# Reshaping an antibody against a GIY-YIG nuclease family protein

Our target was a GIY-YIG nuclease family protein from Tenacibaculum, possibly a single domain of it. The site lay mainly on a helix near its C-terminus and the loop that follows, a mix of hydrophobic and charged side chains. The binder was an antibody Fv.

Target sequence: MLNKYVVYIITNKNKTTLYIGVTNNLQKRLSQHYFDSEHAKKSFAGKYNCYYLIYYEAFETINEAIHREKELKKWSREKKENLINCFNPEWRFLNNEVF

Starting antibody: VH: DVQLQESGPSLVKPSQTLSLTCSVTGDSLTGGIWSWIRKFPGNRLEYMGYVTSSGKTNYNPSLKSRISITRDTSKNQYYLDLNSVTTEDTATYYCANTLTDYWGQGTLVTVSA VL: DIVLTQSPATLSVTPGNSVSLSCRASQSVDSFLHWYQQKSHESPRLLIKFASLRESGIPSRFSGSGSGTDFTLSINSVETEDFGMYFCQQIYKNRRTFGGGTKLEIK

The predicted pose of the binder on its target:
Amino acid sequence: MLNKYVVYIITNKNKTTLYIGVTNNLQKRLSQHYFDSEHAKKSFAGKYNCYYLIYYEAFETINEAIHREKELKKWSREKKENLINCFNPEWRFLNNEVF
Amino acid sequence: DVQLQESGPSLVKPSQTLSLTCSVTGDSLTGGIWSWIRKFPGNRLEYMGYVTSSGKTNYNPSLKSRISITRDTSKNQYYLDLNSVTTEDTATYYCANTLTDYWGQGTLVTVSA
Amino acid sequence: DIVLTQSPATLSVTPGNSVSLSCRASQSVDSFLHWYQQKSHESPRLLIKFASLRESGIPSRFSGSGSGTDFTLSINSVETEDFGMYFCQQIYKNRRTFGGGTKLEIK
Repeated sequence: MLNKYVVYIITNKNKTTLYIGVTNNLQKRLSQHYFDSEHAKKSFAGKYNCYYLIYYEAFETINEAIHREKELKKWSREKKENLINCFNPEWRFLNNEVF
Repeated sequence: DVQLQESGPSLVKPSQTLSLTCSVTGDSLTGGIWSWIRKFPGNRLEYMGYVTSSGKTNYNPSLKSRISITRDTSKNQYYLDLNSVTTEDTATYYCANTLTDYWGQGTLVTVSA
Repeated sequence: DIVLTQSPATLSVTPGNSVSLSCRASQSVDSFLHWYQQKSHESPRLLIKFASLRESGIPSRFSGSGSGTDFTLSINSVETEDFGMYFCQQIYKNRRTFGGGTKLEIK
């Protein structure tokens, strides 16, 4: 992953819960979500076992990324699924592909 | 870097099947959307459809009865078959991964008797 | 079936001037609209995604706006390398269609 800001969507194994986040290091952040799913149940990702990456967008600035993250968080489930279906119609887990 | 290259015949007769291959190098067919797009004389673009690495397809409804897009992940290739062509299918055909904005150079296919 | 209508079909401009290109959808595509450029003898190139997000490497003179049915691509201070075809594409509900294109040519 480039040294850019990334807005991402992760899910649980059964794809029933979606979580939207922003980071400057996607690989590190995904590892934290996995750790939280096993150890830190207070965070959303830990509580709902969300660590499977299904979508991401890269941005050059933090302000662009935060603006987009806030926009996506306001979207209905249906609109988020439309976005995912347009770019990852198989809902593949992308964790090993973002390096 | 990722490269896509179209190959196939440049001339096809009416009523025949137009068959093209897209060869992908520098990455594998492991995700994303592997598309065919064509540009007609007069510079109009038409999205034809896509296939995913698992074989899931999505086709332009105007082509629904004539189009097939398939892939062979072991060869890192995907294919276009367009049946029953007419002279109106004359176009430059592009293969593309529009998620990553990688496009082939395009190949002109002329349909004429 | 979503139809995208681009206007004008041809736009003649002197380099240095600014232009706006219109794309109108027959029904709402929300913000799921992309803009492509295609120069002579080249493959299409993504400029703007999701109506307003400029693709990496695209000059800041390109910008996009709009949502729903009415979208605009703006080019501030057109340069000689900007001449060519411009297409909008909608991707709403995993259906993809292109507009008819606008040819940007030197005046």

Numbering runs sequentially along each chain, not by an antibody scheme. Every structure and outcome here was computed, and none was measured in an assay. Each variant was built on and compared with the best design so far, the template.

At the start, the light chain covered the target's helix from Lys79 to Phe87, with a salt bridge from light-chain Asp30 to Lys79. The heavy chain reached target Phe87, Pro89 and Glu90.

## 1. CDR-H1 and CDR-L3

Heavy-chain G32F with light-chain K93T gave a large predicted loss. Gly32 had made no steady contact, while Lys93 had formed a backbone hydrogen bond with target Asn82. A bulky ring may have distorted the glycine's loop, but the variant had no reliable pose to check.

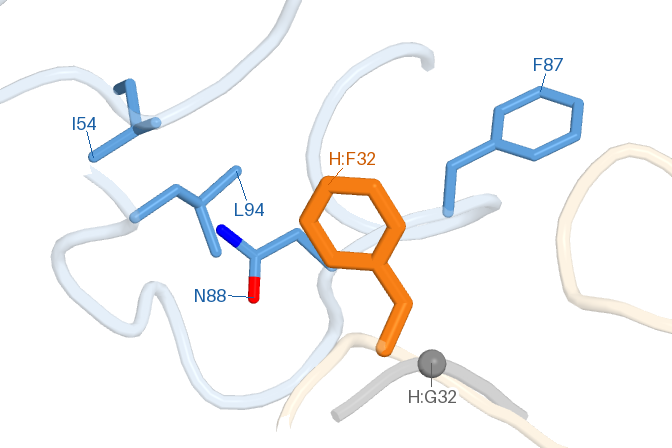
Heavy-chain G32F near target Phe87 and Asn88, with the old side chain gray, the new one orange and target residues blue. Each close-up shows one of several predicted models, with close polar atoms joined by dashes; a bond that most other predictions lack is treated as absent in the text.

## 2. CDR-H2 and CDR-L3

Heavy-chain S53P with light-chain N94G and R96L was far less likely to bind, by the model. Ser53 had only grazed the target, but Asn94 had rested on target Cys86 and Arg96 had hydrogen-bonded to that residue's backbone. Leucine's side chain cannot donate such a bond, perhaps one reason no clear pose emerged.

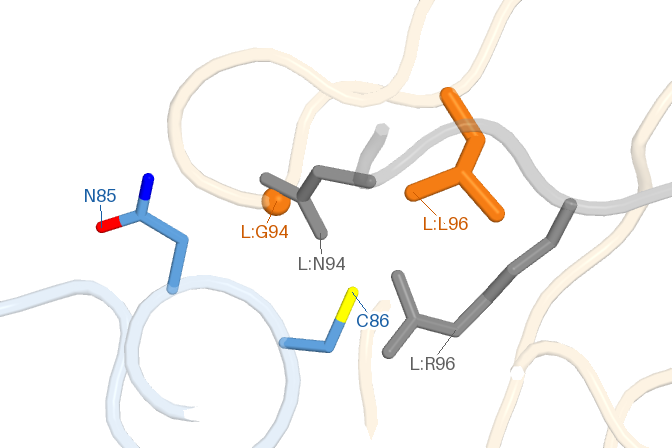
Light-chain N94G and R96L beside target Asn85 and Cys86.

## 3. CDR-H2 and CDR-L2

Predicted affinity decreased with heavy-chain K56I and light-chain F50D, and the pose became uncertain. Lys56 had merely brushed target Pro89, whereas Phe50 had lain against target Leu83 and Phe87. A small, charged aspartate seemed poorly suited to that hydrophobic patch.

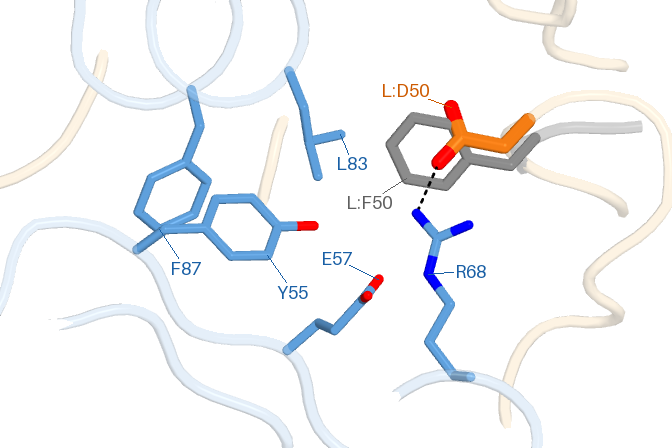
Light-chain F50D with target Arg68, Leu83 and Phe87.

## 4. CDR-L3

Light-chain N94G and R96Y were expected to make a much weaker binder, with no dependable pose. Both residues holding target Cys86 had again been replaced. Glycine offers no side chain for packing, and tyrosine may not have reproduced arginine's hydrogen bond.

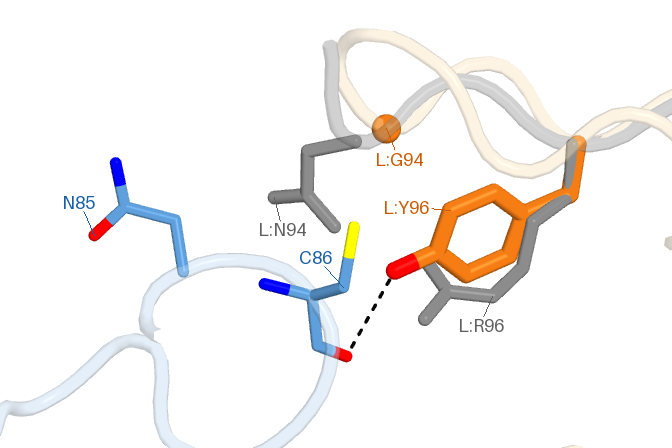
Light-chain N94G and R96Y beside target Asn85 and Cys86.

## 5. CDR-H2 and CDR-L2

Heavy-chain T52Y plus light-chain F50I was predicted to be very harmful. Thr52 had hydrogen-bonded to target Glu90, where tyrosine was possibly too long. Isoleucine kept position 50 hydrophobic but lacked the flat ring that had covered target Leu83 and Phe87. Without a credible pose, either explanation remained open.

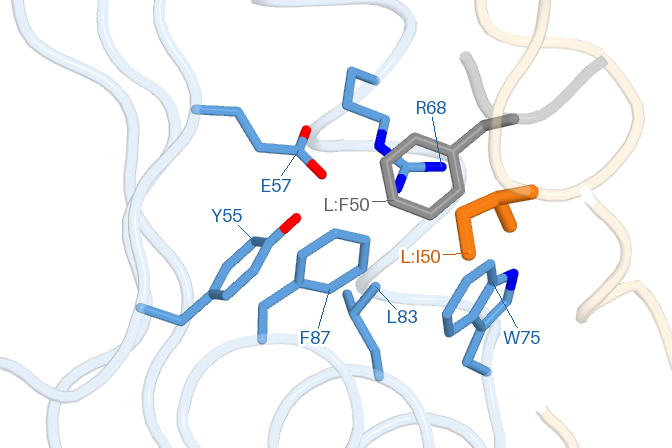
Light-chain F50I with target Arg68, Leu83 and Phe87.

## 6. CDR-H2, CDR-L1 and CDR-L3

A large predicted loss followed heavy-chain K56F with light-chain F32S and K93W, and docking was unresolved. Phe32 had nestled among target Trp75, Lys79, Asn82 and Leu83, a surface serine is too small to cover. That was a plausible cause, although both lysines had also become bulky aromatics.

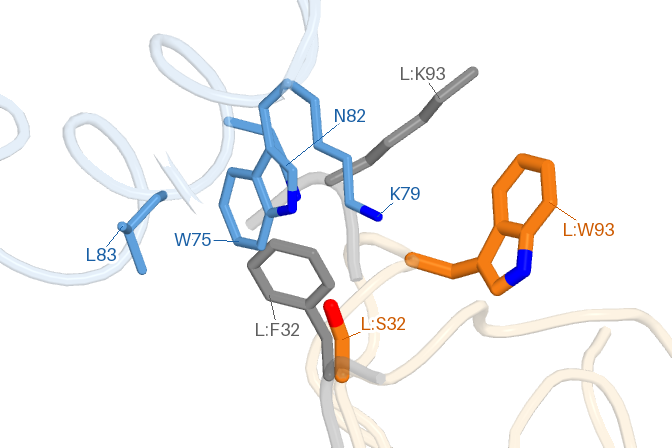
Light-chain F32S and K93W, laid onto the template's pose, near target Trp75, Lys79, Asn82 and Leu83.

## 7. CDR-H3 and CDR-L2

With heavy-chain L99Q and light-chain L53I, predicted affinity increased. Like the leucines before them, Gln99 leaned on target Phe87, and Ile53 on target Phe59 and Arg68. Heavy-chain Ile33 lost its contact with Phe87, and heavy-chain Ser54 its backbone hydrogen bond with target Glu90. These contacts did not explain the gain. Both mutations entered the template.

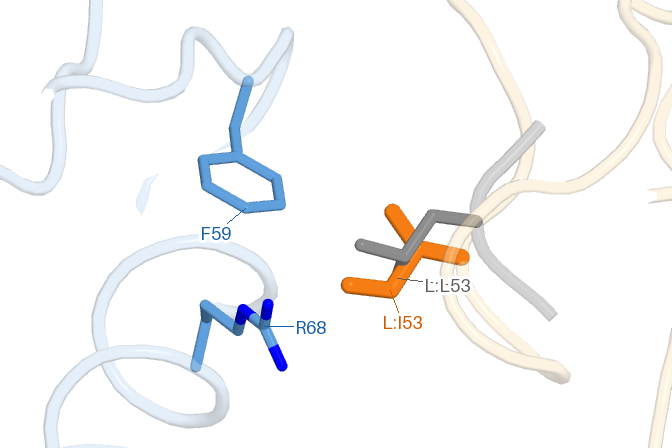
Light-chain L53I against target Phe59 and Arg68.

## 8. CDR-H1 and CDR-L3

Heavy-chain I33Y with light-chain I91L was predicted to bind far more weakly. Tyr33 kept isoleucine's contact with target Pro89, reached Phe87 and hydrogen-bonded to the Cys86 backbone. Leu91 kept Cys86 but let go of Phe87. Although other contacts formed, light-chain Asp30 lost its salt bridge, Phe50 its contact with target Arg68, and Ser56 its hydrogen bond to target Glu60. Local gains may have come at the cost of the light chain's fit.

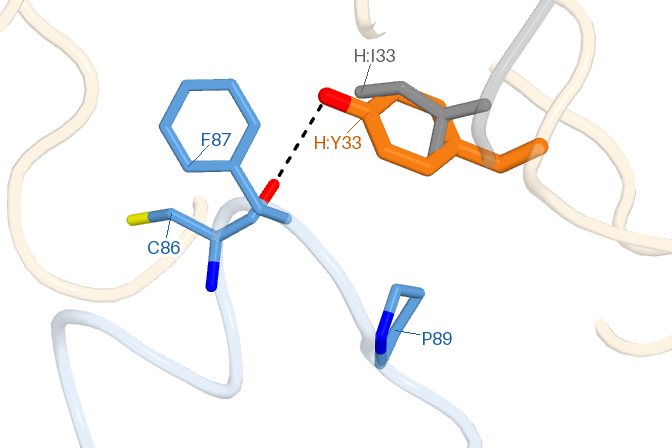
Heavy-chain I33Y with target Cys86, Phe87 and Pro89.

## 9. CDR-H1 and CDR-L2

Pairing heavy-chain I33Y with light-chain E55Q also cut predicted affinity sharply, this time leaving no trustworthy pose. Glu55 had had no stable target contact. Since two large losses shared Tyr33, its ring was probably too big for the space beside target Pro89.

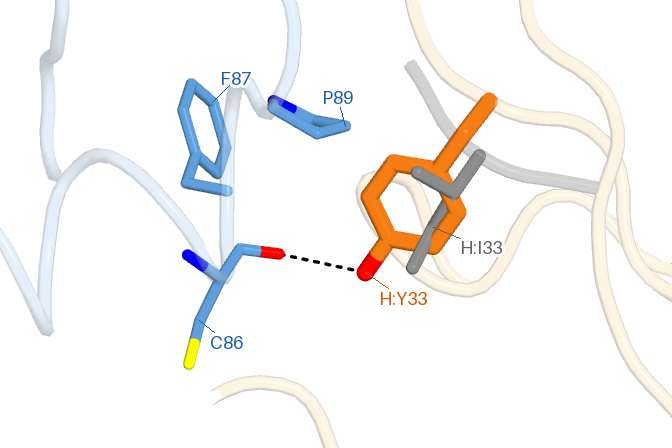
Heavy-chain I33Y near target Cys86, Phe87 and Pro89.

## 10. CDR-H1, CDR-H2 and CDR-L2

Heavy-chain G31D and T52L with light-chain F50E made binding much less likely, by the model, which could not place the variant. Gly31 had only skimmed target Arg92 and Glu97. Leucine removed the hydroxyl that had bonded to target Glu90. Glutamate might have paired with target Arg68, but seemed a poor partner for Leu83 and Phe87.

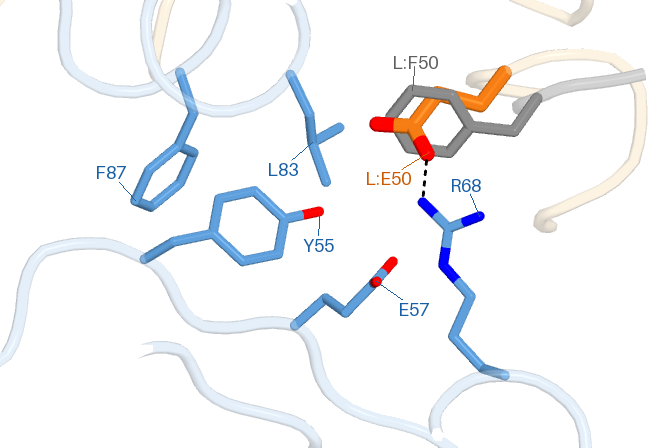
Light-chain F50E with target Arg68, Leu83 and Phe87.

## 11. CDR-H2

Heavy-chain T52S, S54D and K56G together gave a predicted loss. Ser52 kept the hydrogen bond to target Glu90 but not threonine's packing. Asp54 gained a salt bridge with target Arg92, yet replaced a hydrogen bond to Glu90 with a nearby like charge. Gly56 gave up lysine's bond to the target's Pro89 backbone. The new salt bridge apparently could not cover these costs.

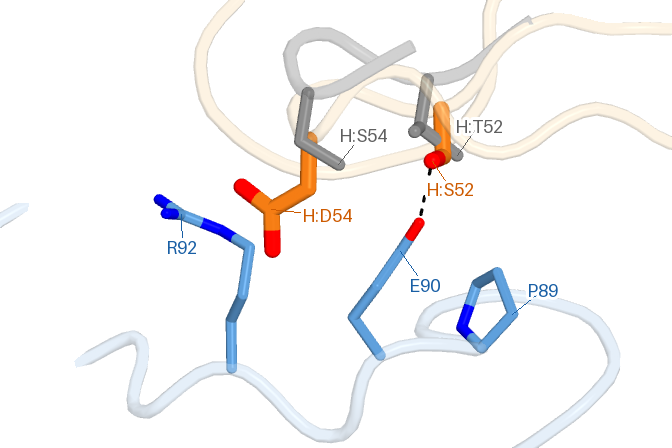
Heavy-chain S54D and T52S with target Pro89, Glu90 and Arg92.

## 12. CDR-H3 and CDR-L3

Heavy-chain T98G with light-chain I91L and Y92D was expected to be a stronger binder. Tyr92 had hardly reached target Asn82, whereas Asp92 hydrogen-bonded to it, as a carboxylate readily does with an amide. Leu91 held target Phe87 but released Cys86. Gly98 grazed Phe87, where threonine had made no steady contact, and heavy-chain Lys56 lost its bond to target Pro89. The new hydrogen bond may have helped, but no mutation was isolated. All three joined the template, and Leu91's presence strengthened the earlier suspicion of Tyr33.

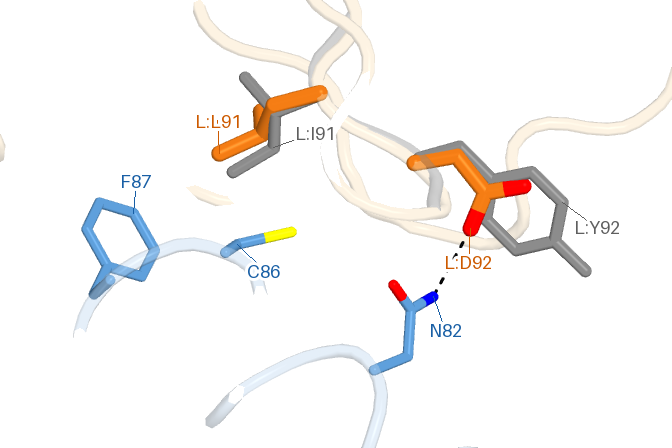
Light-chain I91L and Y92D with target Asn82, Cys86 and Phe87.

## 13. CDR-H1 and CDR-L3

Heavy-chain G32R with light-chain L91H was predicted to be severely harmful, and gave no convincing pose. Gly32 had lightly touched target Phe87, and Leu91 had packed against it. Arginine may have crowded that ring, while histidine offered it a more polar neighbor.

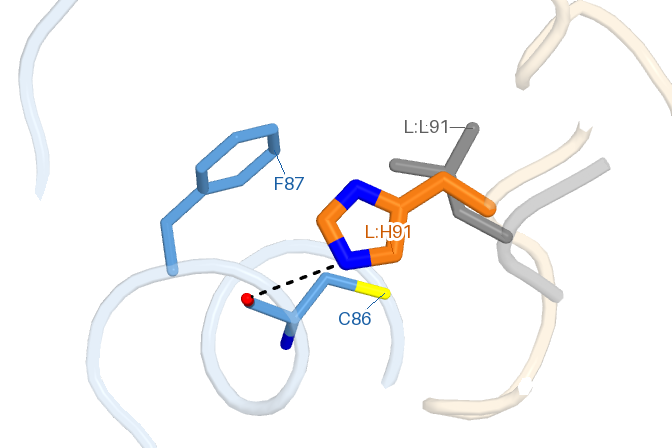
Light-chain L91H beside target Cys86 and Phe87.

## 14. CDR-H2 and CDR-L2

Predicted affinity fell steeply with heavy-chain S54T and light-chain F50V, and the pose was undetermined. Threonine retained a hydroxyl for target Glu90, but valine could hardly span target Arg68, Leu83 and Phe87 as Phe50 had. Charged and aliphatic replacements had now both accompanied losses, suggesting that the ring mattered.

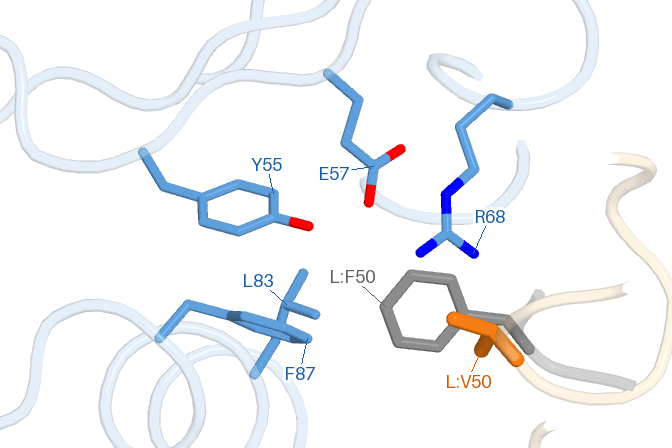
Light-chain F50V, laid onto the template's pose, near target Arg68, Leu83 and Phe87.

## 15. CDR-H1

Heavy-chain T30K and I33V were expected to weaken binding. Thr30 had rested against target Glu97, which lysine scarcely reached despite its opposite charge. Val33 still met target Pro89, though with a smaller side chain. Looser packing at either position could have explained the loss.

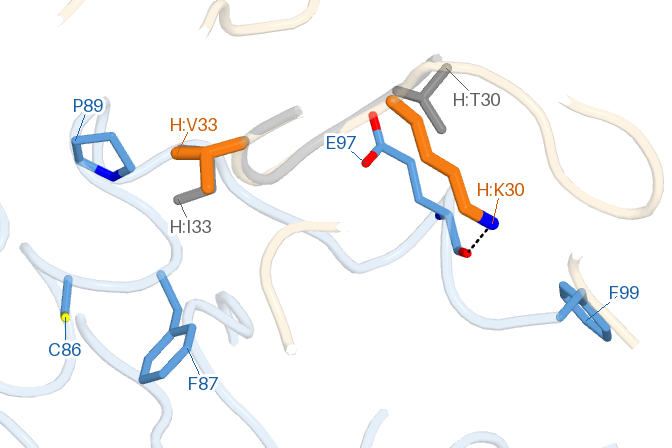
Heavy-chain I33V and T30K with target Phe87, Pro89 and Glu97.

## 16. CDR-H1, CDR-H2 and CDR-L3

Heavy-chain G31S and K56Y with light-chain K93N produced a large predicted loss and no settled pose. Gly31 and Lys56 had been marginal contacts, and Lys93 had bonded to target Asn82 through backbone atoms that asparagine shares. The contacts offered no clear explanation.

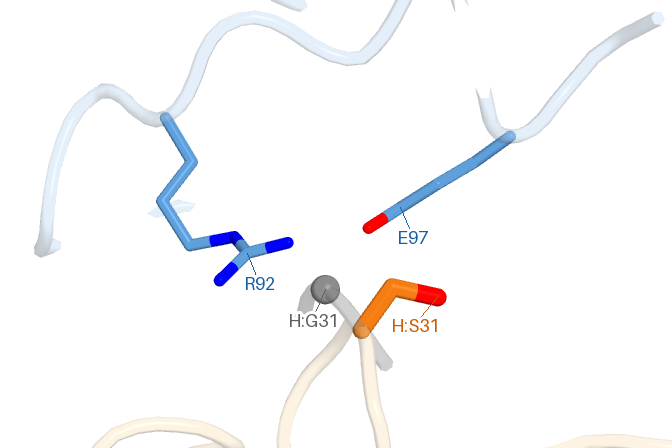
Heavy-chain G31S, laid onto the template's pose, near target Arg92 and Glu97.

## What this target wanted

The best design was variant 12, carrying heavy-chain T98G and L99Q and light-chain L53I, I91L and Y92D. Its predicted binding was far better than the starting antibody's, with moderate confidence in the interface.

Final antibody: VH: DVQLQESGPSLVKPSQTLSLTCSVTGDSLTGGIWSWIRKFPGNRLEYMGYVTSSGKTNYNPSLKSRISITRDTSKNQYYLDLNSVTTEDTATYYCANGQTDYWGQGTLVTVSA VL: DIVLTQSPATLSVTPGNSVSLSCRASQSVDSFLHWYQQKSHESPRLLIKFASIRESGIPSRFSGSGSGTDFTLSINSVETEDFGMYFCQQLDKNRRTFGGGTKLEIK

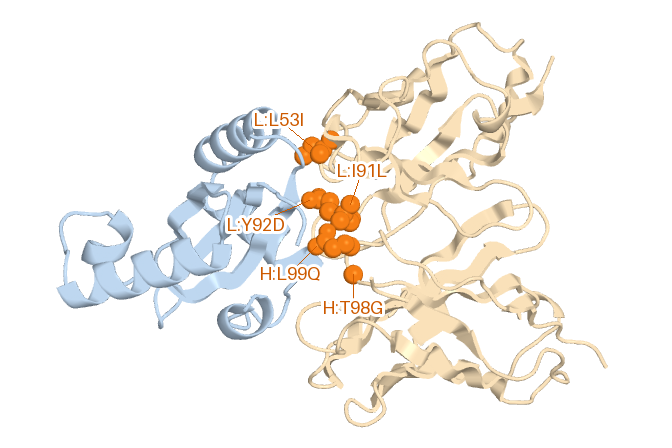
The final complex, with the target pale blue, the binder pale orange and side chains that differ from the start as orange spheres.

The predictions favored aromatic rings at light-chain 32 and 50, covering the target around Trp75, Leu83 and Phe87. Medium-sized side chains completed the packing: light-chain Leu91 and heavy-chain Gln99 on target Phe87, light-chain Ile53 on Arg68, and heavy-chain Ile33 on Pro89, alongside heavy-chain Tyr50.

Around this core they favored matched polar partners: light-chain Asp30 for target Lys79, Asp92 for Asn82, Asn94 and Arg96 for Cys86, and small hydroxyl residues at heavy-chain 52 and 54 for Glu90.

Since mutations always came in groups, the cautions were inferences. The predictions argued against removing either light-chain ring, adding bulk at heavy-chain 32, 33 or 52, replacing the light-chain pair on target Cys86, or placing an acid beside target Glu90.